The target is a DUF4381 domain-containing protein from the Desulfovibrionaceae, and the sequence used here may be just one domain of it.

Target sequence: MDDIRDIKEPVPFGGGNDWPALAGLAGLLAVGGLAVWRWRRQVRIRARPFEAVRAGLGRLEASSAGLDDRTFYFELAGLVREALGLRLGLTVEAMTTAEILPHLSGLPERLRQPVAGLLGRADPARYAGEAVGARDRSADLAAALALAGGRR

The site combines helical residues (R70, T71, F74, E75, A98, E99, D123, P124 and R126 to A128) with a loop running from E93 to T96. It offers aromatic surfaces at F74 and Y127, with charges of both signs around them. The binder is an 84-residue minibinder that meets it with its first two helices.

Starting binder: SEEVRKNLKLLGYFEKDYRIHIRFLRSTSDPEESRRIIEFLRLILREIRRIIGSPGIPEGYIEYYRKLIAQGRRVIREVERRLR

A model of the two together, with the target as the first chain:
Amino acid sequence: MDDIRDIKEPVPFGGGNDWPALAGLAGLLAVGGLAVWRWRRQVRIRARPFEAVRAGLGRLEASSAGLDDRTFYFELAGLVREALGLRLGLTVEAMTTAEILPHLSGLPERLRQPVAGLLGRADPARYAGEAVGARDRSADLAAALALAGGRR
Amino acid sequence: SEEVRKNLKLLGYFEKDYRIHIRFLRSTSDPEESRRIIEFLRLILREIRRIIGSPGIPEGYIEYYRKLIAQGRRVIREVERRLR
Repeated sequence: MDDIRDIKEPVPFGGGNDWPALAGLAGLLAVGGLAVWRWRRQVRIRARPFEAVRAGLGRLEASSAGLDDRTFYFELAGLVREALGLRLGLTVEAMTTAEILPHLSGLPERLRQPVAGLLGRADPARYAGEAVGARDRSADLAAALALAGGRR
Repeated sequence: SEEVRKNLKLLGYFEKDYRIHIRFLRSTSDPEESRRIIEFLRLILREIRRIIGSPGIPEGYIEYYRKLIAQGRRVIREVERRLR
């Protein structure tokens, strides 16, 4: 169908005949783009707290070979405490390990012992400089990743 | 330098954990937990003391952390008297 009714156009825009069709197409693309952008933003916002912890754990994993045990466990304990705070609804960063341990019953059973072991190793490694084997560091990192893996 | 940057970062970590343990020590009534916290505080303060003694630490940091160590030792002694 033809658009021969372009006789009443406003002025200075070039392409007066095609302007309404181009505006409609641009409008559809803008609405679609805004909807996709809004959808992606909402998904990011809702997942953002755990996503940030997982991203931090990924960076720690990538740099772990170059970190001594003390620095590694300071970084790991911070991320684990953040994840625990998110899961348990507590201000865990203001608590000692002894205060945290009773609250681990609020975690899925599969996470309780790995997280308790991690927290117990972190204190001597940070404060006393106790050496930790690579296998234990890997297990503790895996426990932290599992902890940050979901809201449930 | 890289070593100084690492040491300043560690001071921040130790100070944060110091503040957590001091707050809990002042609020807890459990004697066994108080003794465990005091053990950790002594280790933390020892490490802060060691780090501020290393080369390159700015004088302002040294003065600040010396005062923090003195405060921590006073709190520990106060609590230990109550545990007797």

Every structure and binding effect described here is a prediction made by computer, with nothing measured. Each candidate is compared with the template, the best design so far, which at first is the starting binder. Edits always name binder residues.

## Candidate 1: L43->H

L43->H comes out far behind in the prediction. In the template, L43 on helix 2 lies against the ring of target Y127, whereas the histidine variant has no reliable bound pose. A polar imidazole is probably a poor substitute for leucine's nonpolar surface here.

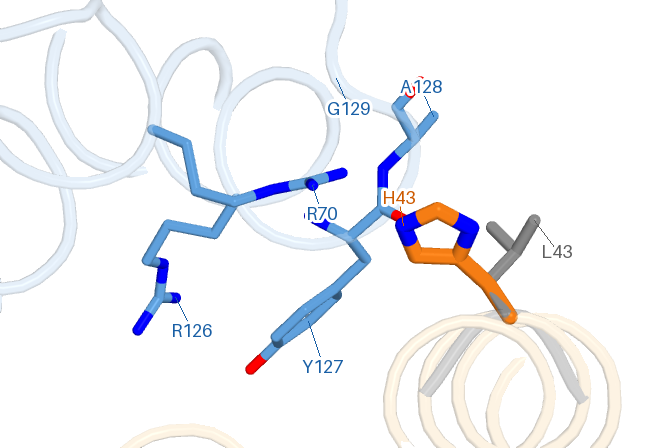
L43->H overlaid on the template's pose near target R70, Y127 and A128, with the old side chain gray, the new one orange and target residues blue. Only one of the repeated predictions is pictured each time, with dashes for its possible hydrogen bonds; only those that persist from model to model count as bonds in the text.

## Candidate 2: E47->N

With E47->N, the design falls far behind in the prediction. E47, on helix 2, rests against target R70 and forms a salt bridge with it. Asparagine is shorter and neutral, so it cannot keep that charge pair, which may be why the binder can no longer be placed with confidence.

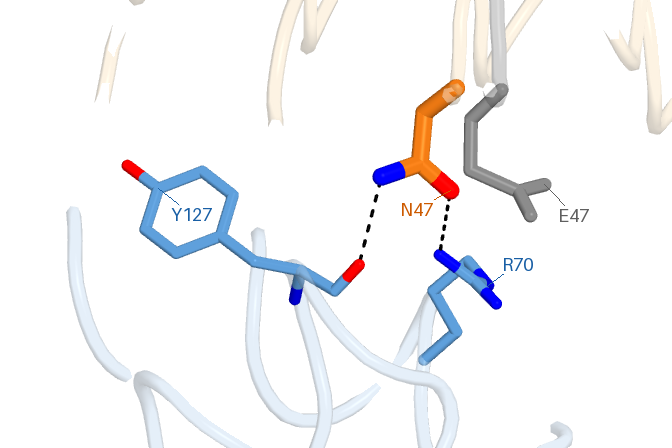
E47->N beside target R70 and Y127.

## Candidate 3: I48->Y

The prediction puts I48->Y far behind, with no dependable pose. I48, on helix 2, has no consistent contact with the target, so the interface does not explain the loss. The larger tyrosine might disturb the binder's own packing.

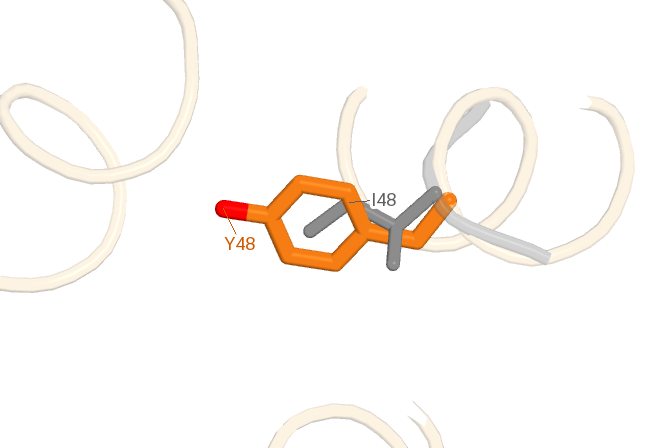
I48->Y overlaid on the template's pose, with no target residue near enough to draw.

## Candidate 4: E33->L

E33->L lands far behind in the prediction. The helix 2 glutamate only grazes target A98, yet with leucine the docking becomes uncertain. Trading a charge for a hydrophobic group at the rim is costly here, for reasons that so light a contact does not reveal.

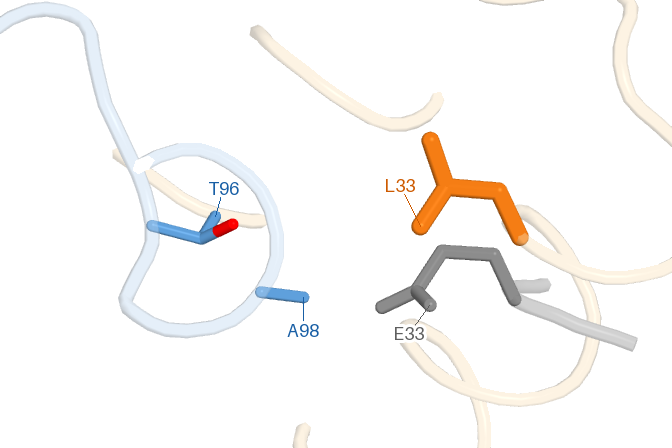
E33->L near target T96 and A98.

## Candidate 5: F24->Y

F24->Y comes out behind in the prediction. F24, on helix 1, sits against target T96 and E99, and tyrosine keeps that packing while also reaching A98. Touching more of the target is therefore no guarantee of improvement. Perhaps the added hydroxyl gives up some water without finding a good hydrogen-bond partner.

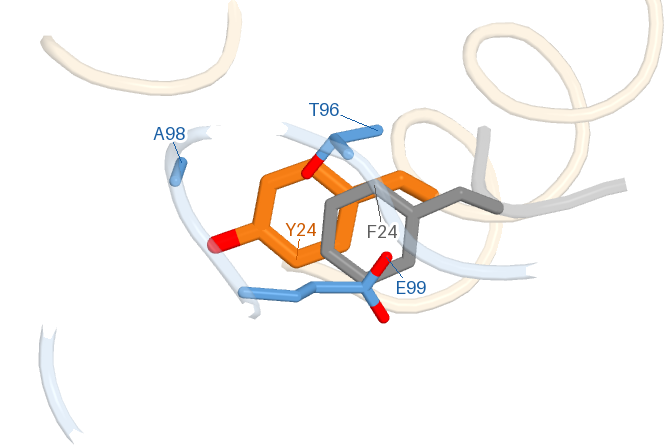
F24->Y against target T96, A98 and E99.

## Candidate 6: K9->L

For K9->L, the predicted result is far behind the template. K9 extends from helix 1 to make a salt bridge with target E75, while the leucine variant settles into no trustworthy pose. Leucine offers nothing to a carboxylate, so the lost charge pair is a likely cause.

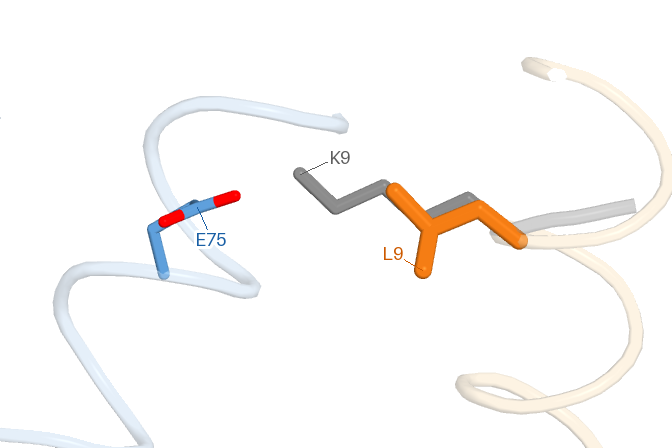
K9->L overlaid on the template's pose beside target E75.

## Candidate 7: R50->K

R50->K drops far behind in the prediction, and its placement on the target is uncertain. R50, on helix 2, sits close to target R70, an apparently unfavorable meeting of positive charges. Lysine keeps the charge but lacks the flat guanidinium group. The contacts do not account for so large an effect from so conservative an edit.

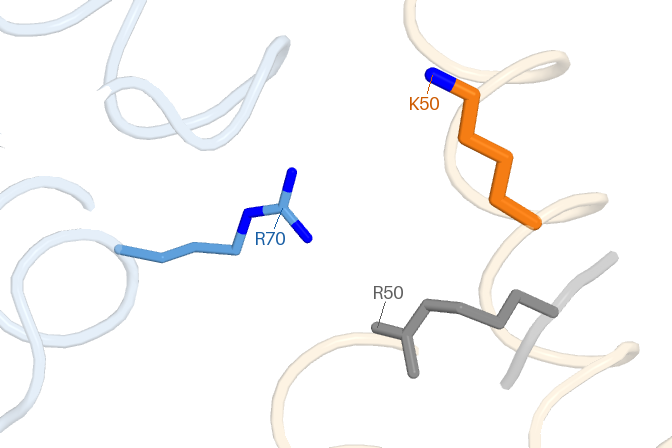
R50->K near target R70.

## Candidate 8: H21->A

H21->A leaves the design far behind in the prediction. The histidine ring on helix 1 contacts both target T96 and Y127, and with alanine no convincing complex is modelled. A methyl group probably leaves too much of the space between those residues empty.

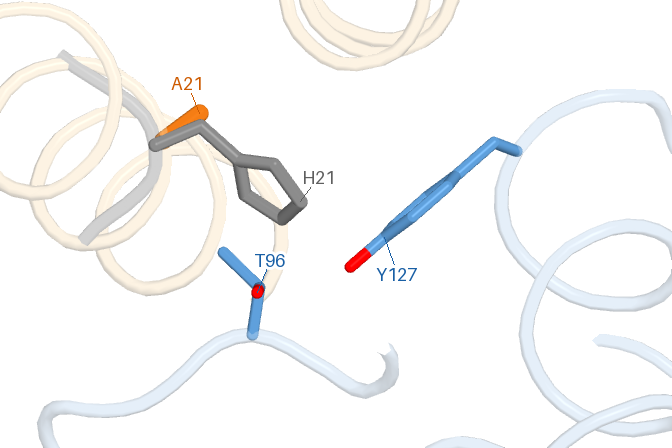
H21->A overlaid on the template's pose near target T96 and Y127.

## Candidate 9: H21->F

H21->F comes out ahead in the prediction. Phenylalanine meets the same target residues as histidine, T96 and Y127, so the gain seems to lie in the quality of the packing. A slightly larger, nonpolar ring should suit the threonine methyl and the tyrosine ring, and it has no nitrogens needing hydrogen bonds. Together with the alanine result, this suggests a position that wants hydrophobic bulk. The design with F21 becomes the template.

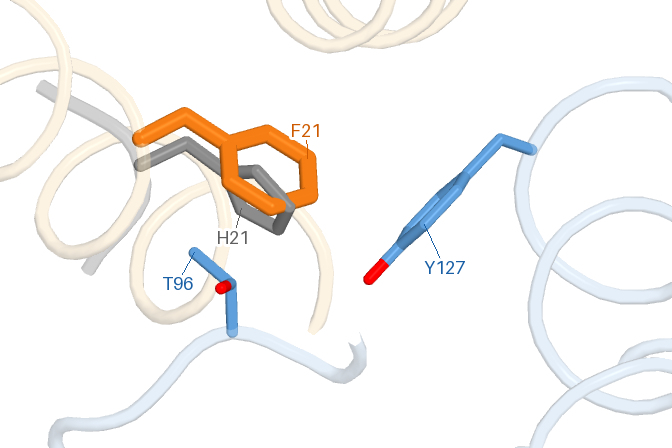
H21->F against target T96 and Y127.

## Candidate 10: L43->H

On the new template, L43->H is far behind in the prediction. L43 now touches target A128 as well as Y127, and histidine again yields no credible pose. The phenylalanine at binder position 21 does not make up for what looks like poor packing at 43.

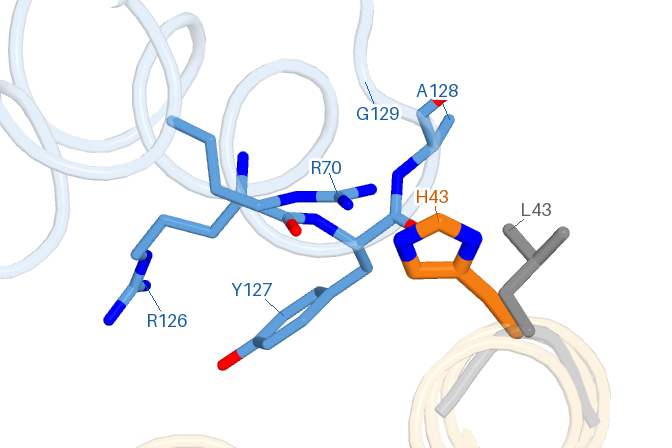
L43->H overlaid on the template's pose near target R70, Y127 and A128.

## Candidate 11: E47->N

Made alongside F21, E47->N comes out far behind in the prediction. The template's E47 still lies along target R70 and pairs with its charge, and with asparagine the binding mode is again unresolved. Seeing this in two backgrounds strengthens the case that the salt bridge matters.

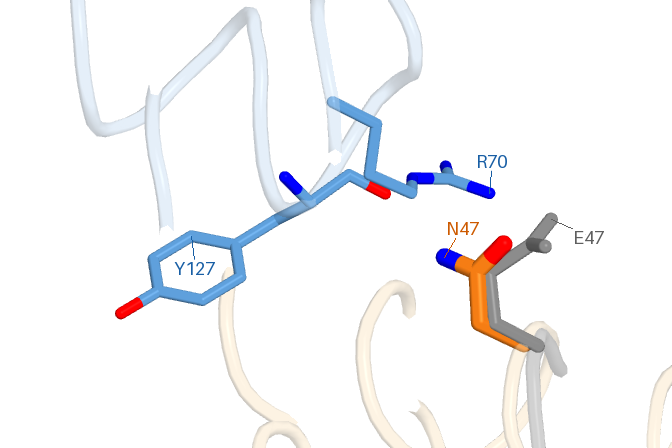
E47->N overlaid on the template's pose near target R70 and Y127.

## Candidate 12: K16->H

K16->H comes out about level in the prediction. On helix 1, lysine and histidine alike just brush target E93. A positive charge near a glutamate may look useful, but so loose a contact appears to contribute little. The template keeps K16.

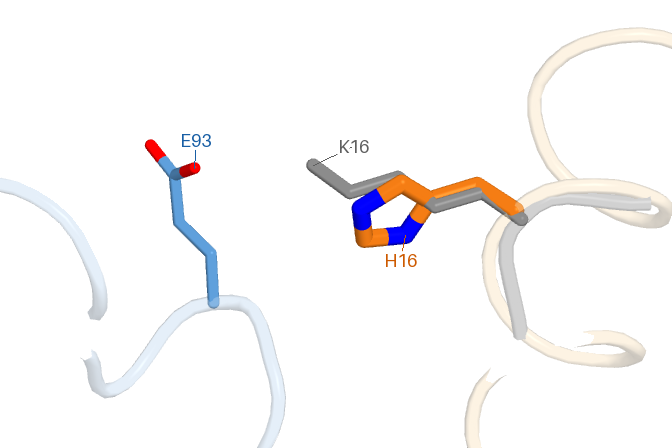
K16->H near target E93.

## Candidate 13: L43->Q

The prediction places L43->Q behind the template. Glutamine retains leucine's contacts with target Y127 and A128, although elsewhere the salt bridge from binder K6 to target D68 disappears. Its flexible chain may fit where histidine's rigid ring could not, but both polar replacements trail leucine, which points to a hydrophobic preference.

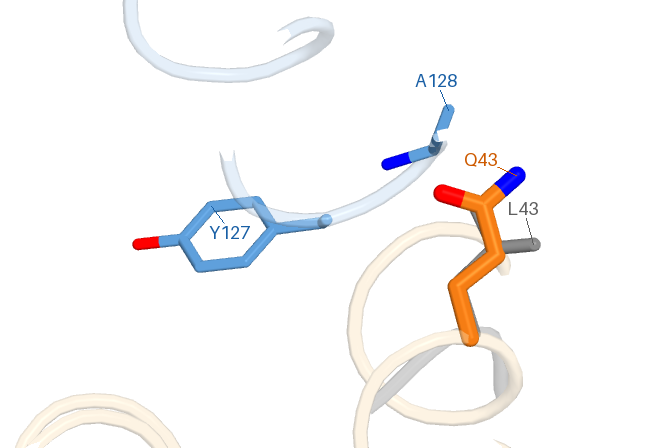
L43->Q against target Y127 and A128.

## Candidate 14: E47->T

E47->T ends up far behind in the prediction. Glutamate's packing and salt bridge with target R70 give way to a complex with no well-defined pose. Like asparagine, threonine is short and uncharged, so the position seems to need reach, negative charge or both.

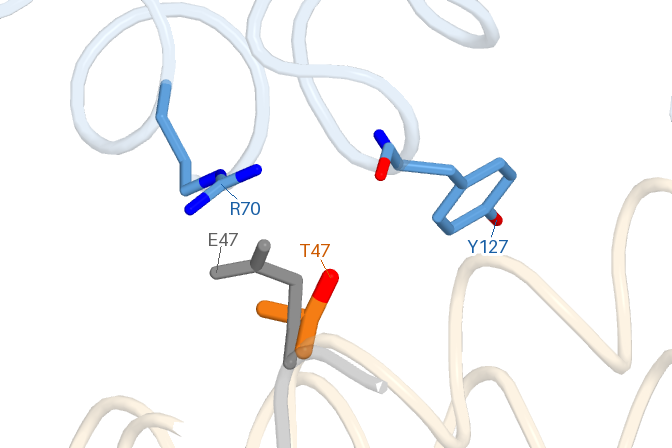
E47->T overlaid on the template's pose near target R70 and Y127.

## Candidate 15: Y13->W

Y13->W moves the design ahead in the prediction. Y13, on helix 1, lies against target F74 and hydrogen-bonds to E75. Tryptophan gives up that bond and instead spreads across T71, F74 and E75. Nearby, binder K6 loses its salt bridge to target D68, and binder L10 loses contact with target R70 and F74. The broad indole surface apparently outweighs these losses. W13 joins F21 in the template.

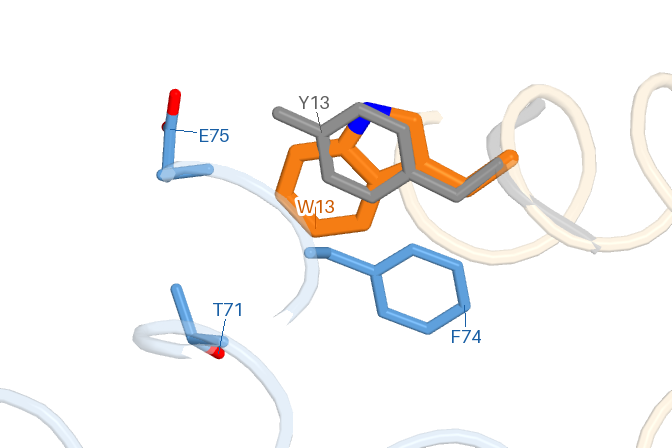
Y13->W against target T71, F74 and E75.

## Candidate 16: S34->A

With S34->A, the design stays roughly even in the prediction. Neither serine nor alanine makes a lasting target contact from this helix 2 position, so a neutral result is reasonable for a swap between small side chains. S34 remains in the template.

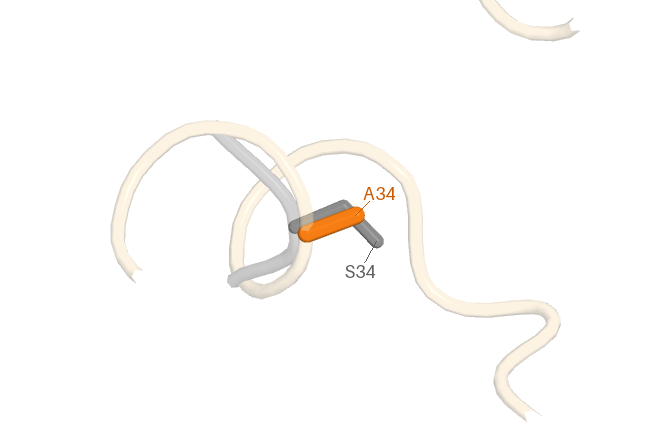
S34->A, with no target residue near enough to draw.

## Candidate 17: F40->H

F40->H comes out far behind in the prediction. F40, on helix 2, presses against target D123 and Y127, but the histidine variant cannot be docked reliably. As at binder position 21, phenylalanine fares better than histidine beside Y127, probably because its ring is larger and nonpolar.

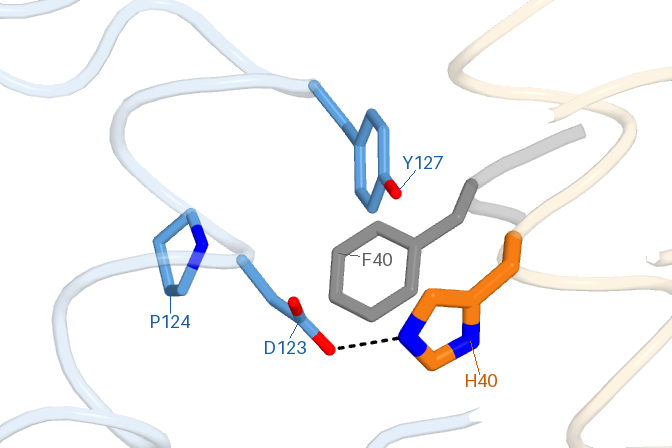
F40->H near target D123, P124 and Y127.

## Candidate 18: L43->H

With F21 and W13 both present, L43->H sits far behind in the prediction. The template's leucine still covers target Y127 and A128, and histidine once more leaves the pose in doubt. Gains on helix 1 do not seem to relax this requirement on helix 2.

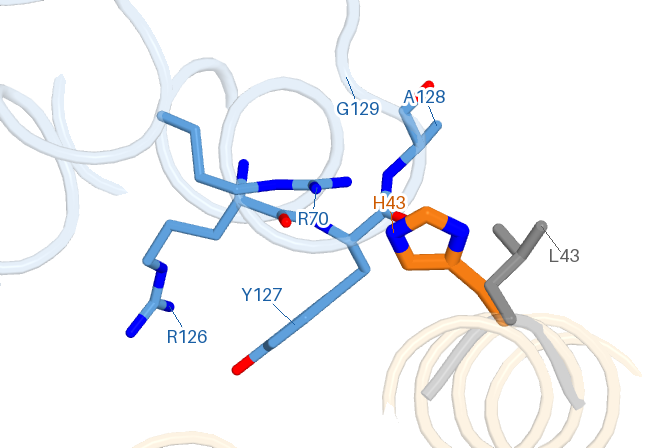
L43->H overlaid on the template's pose near target R70, Y127 and A128.

## Candidate 19: I37->N

I37->N is about level with the template in the prediction. I37, on helix 2, skims target T96, and asparagine lightly touches both T96 and A98. The salt bridge between binder K6 and target D68 returns, with no clear net benefit. This rim position appears to tolerate a polar side chain, but the edit is not carried forward.

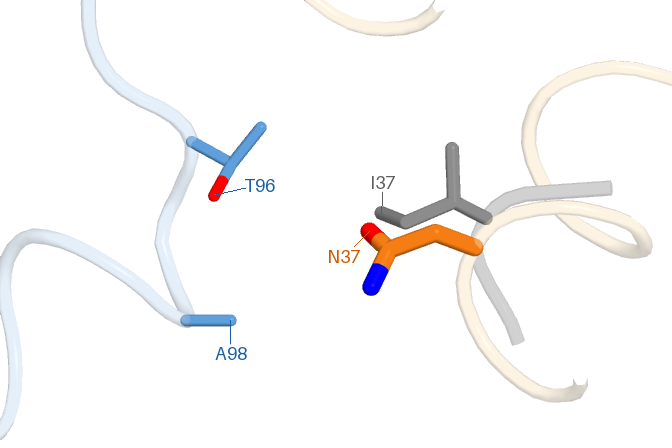
I37->N near target T96 and A98.

## The resulting design

The best design carries Y13->W/H21->F. It comes out far ahead of the starting binder in the prediction, and its interface is modelled with confidence.

Final binder: SEEVRKNLKLLGWFEKDYRIFIRFLRSTSDPEESRRIIEFLRLILREIRRIIGSPGIPEGYIEYYRKLIAQGRRVIREVERRLR

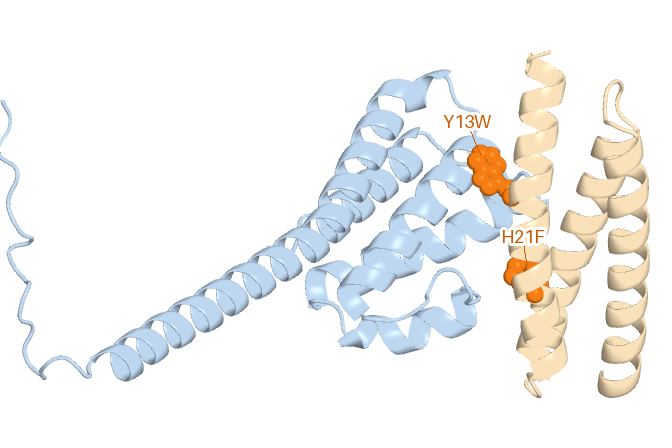
The whole final complex, with the target pale blue, the binder pale orange and the side chains changed by Y13->W/H21->F as orange spheres.

## What this target wants

The predictions favor a nonpolar collar around target Y127, supplied by binder F21, F40, L43 and I44. Phenylalanine does best among the residues tried at 21 and 40, and leucine at 43. At binder position 13 they favor tryptophan's broad ring over target T71, F74 and E75, and at 24 phenylalanine over tyrosine against target T96 and E99.

Around this packing, they favor a long acidic side chain at binder 47 for target R70 and a basic one at binder 9 for target E75. In the final model, binder D17 also pairs with target R126 and hydrogen-bonds to Y127, binder F14 meets target R70 and F74, and binder I20 covers the loop from A94 to T96. Binder K16 and R23 form salt bridges with target E93 and E99. Of these supporting residues, only K16 is tested by an edit.

The predictions argue against polar replacements at binder 40 and 43, a small residue at 21, and removing the charge at 9 or 47. They also favor keeping binder E33, I48 and R50, although contacts do not explain why. Binder positions 16, 34 and 37 each tolerate the edit tried there, making them the likeliest places for variation.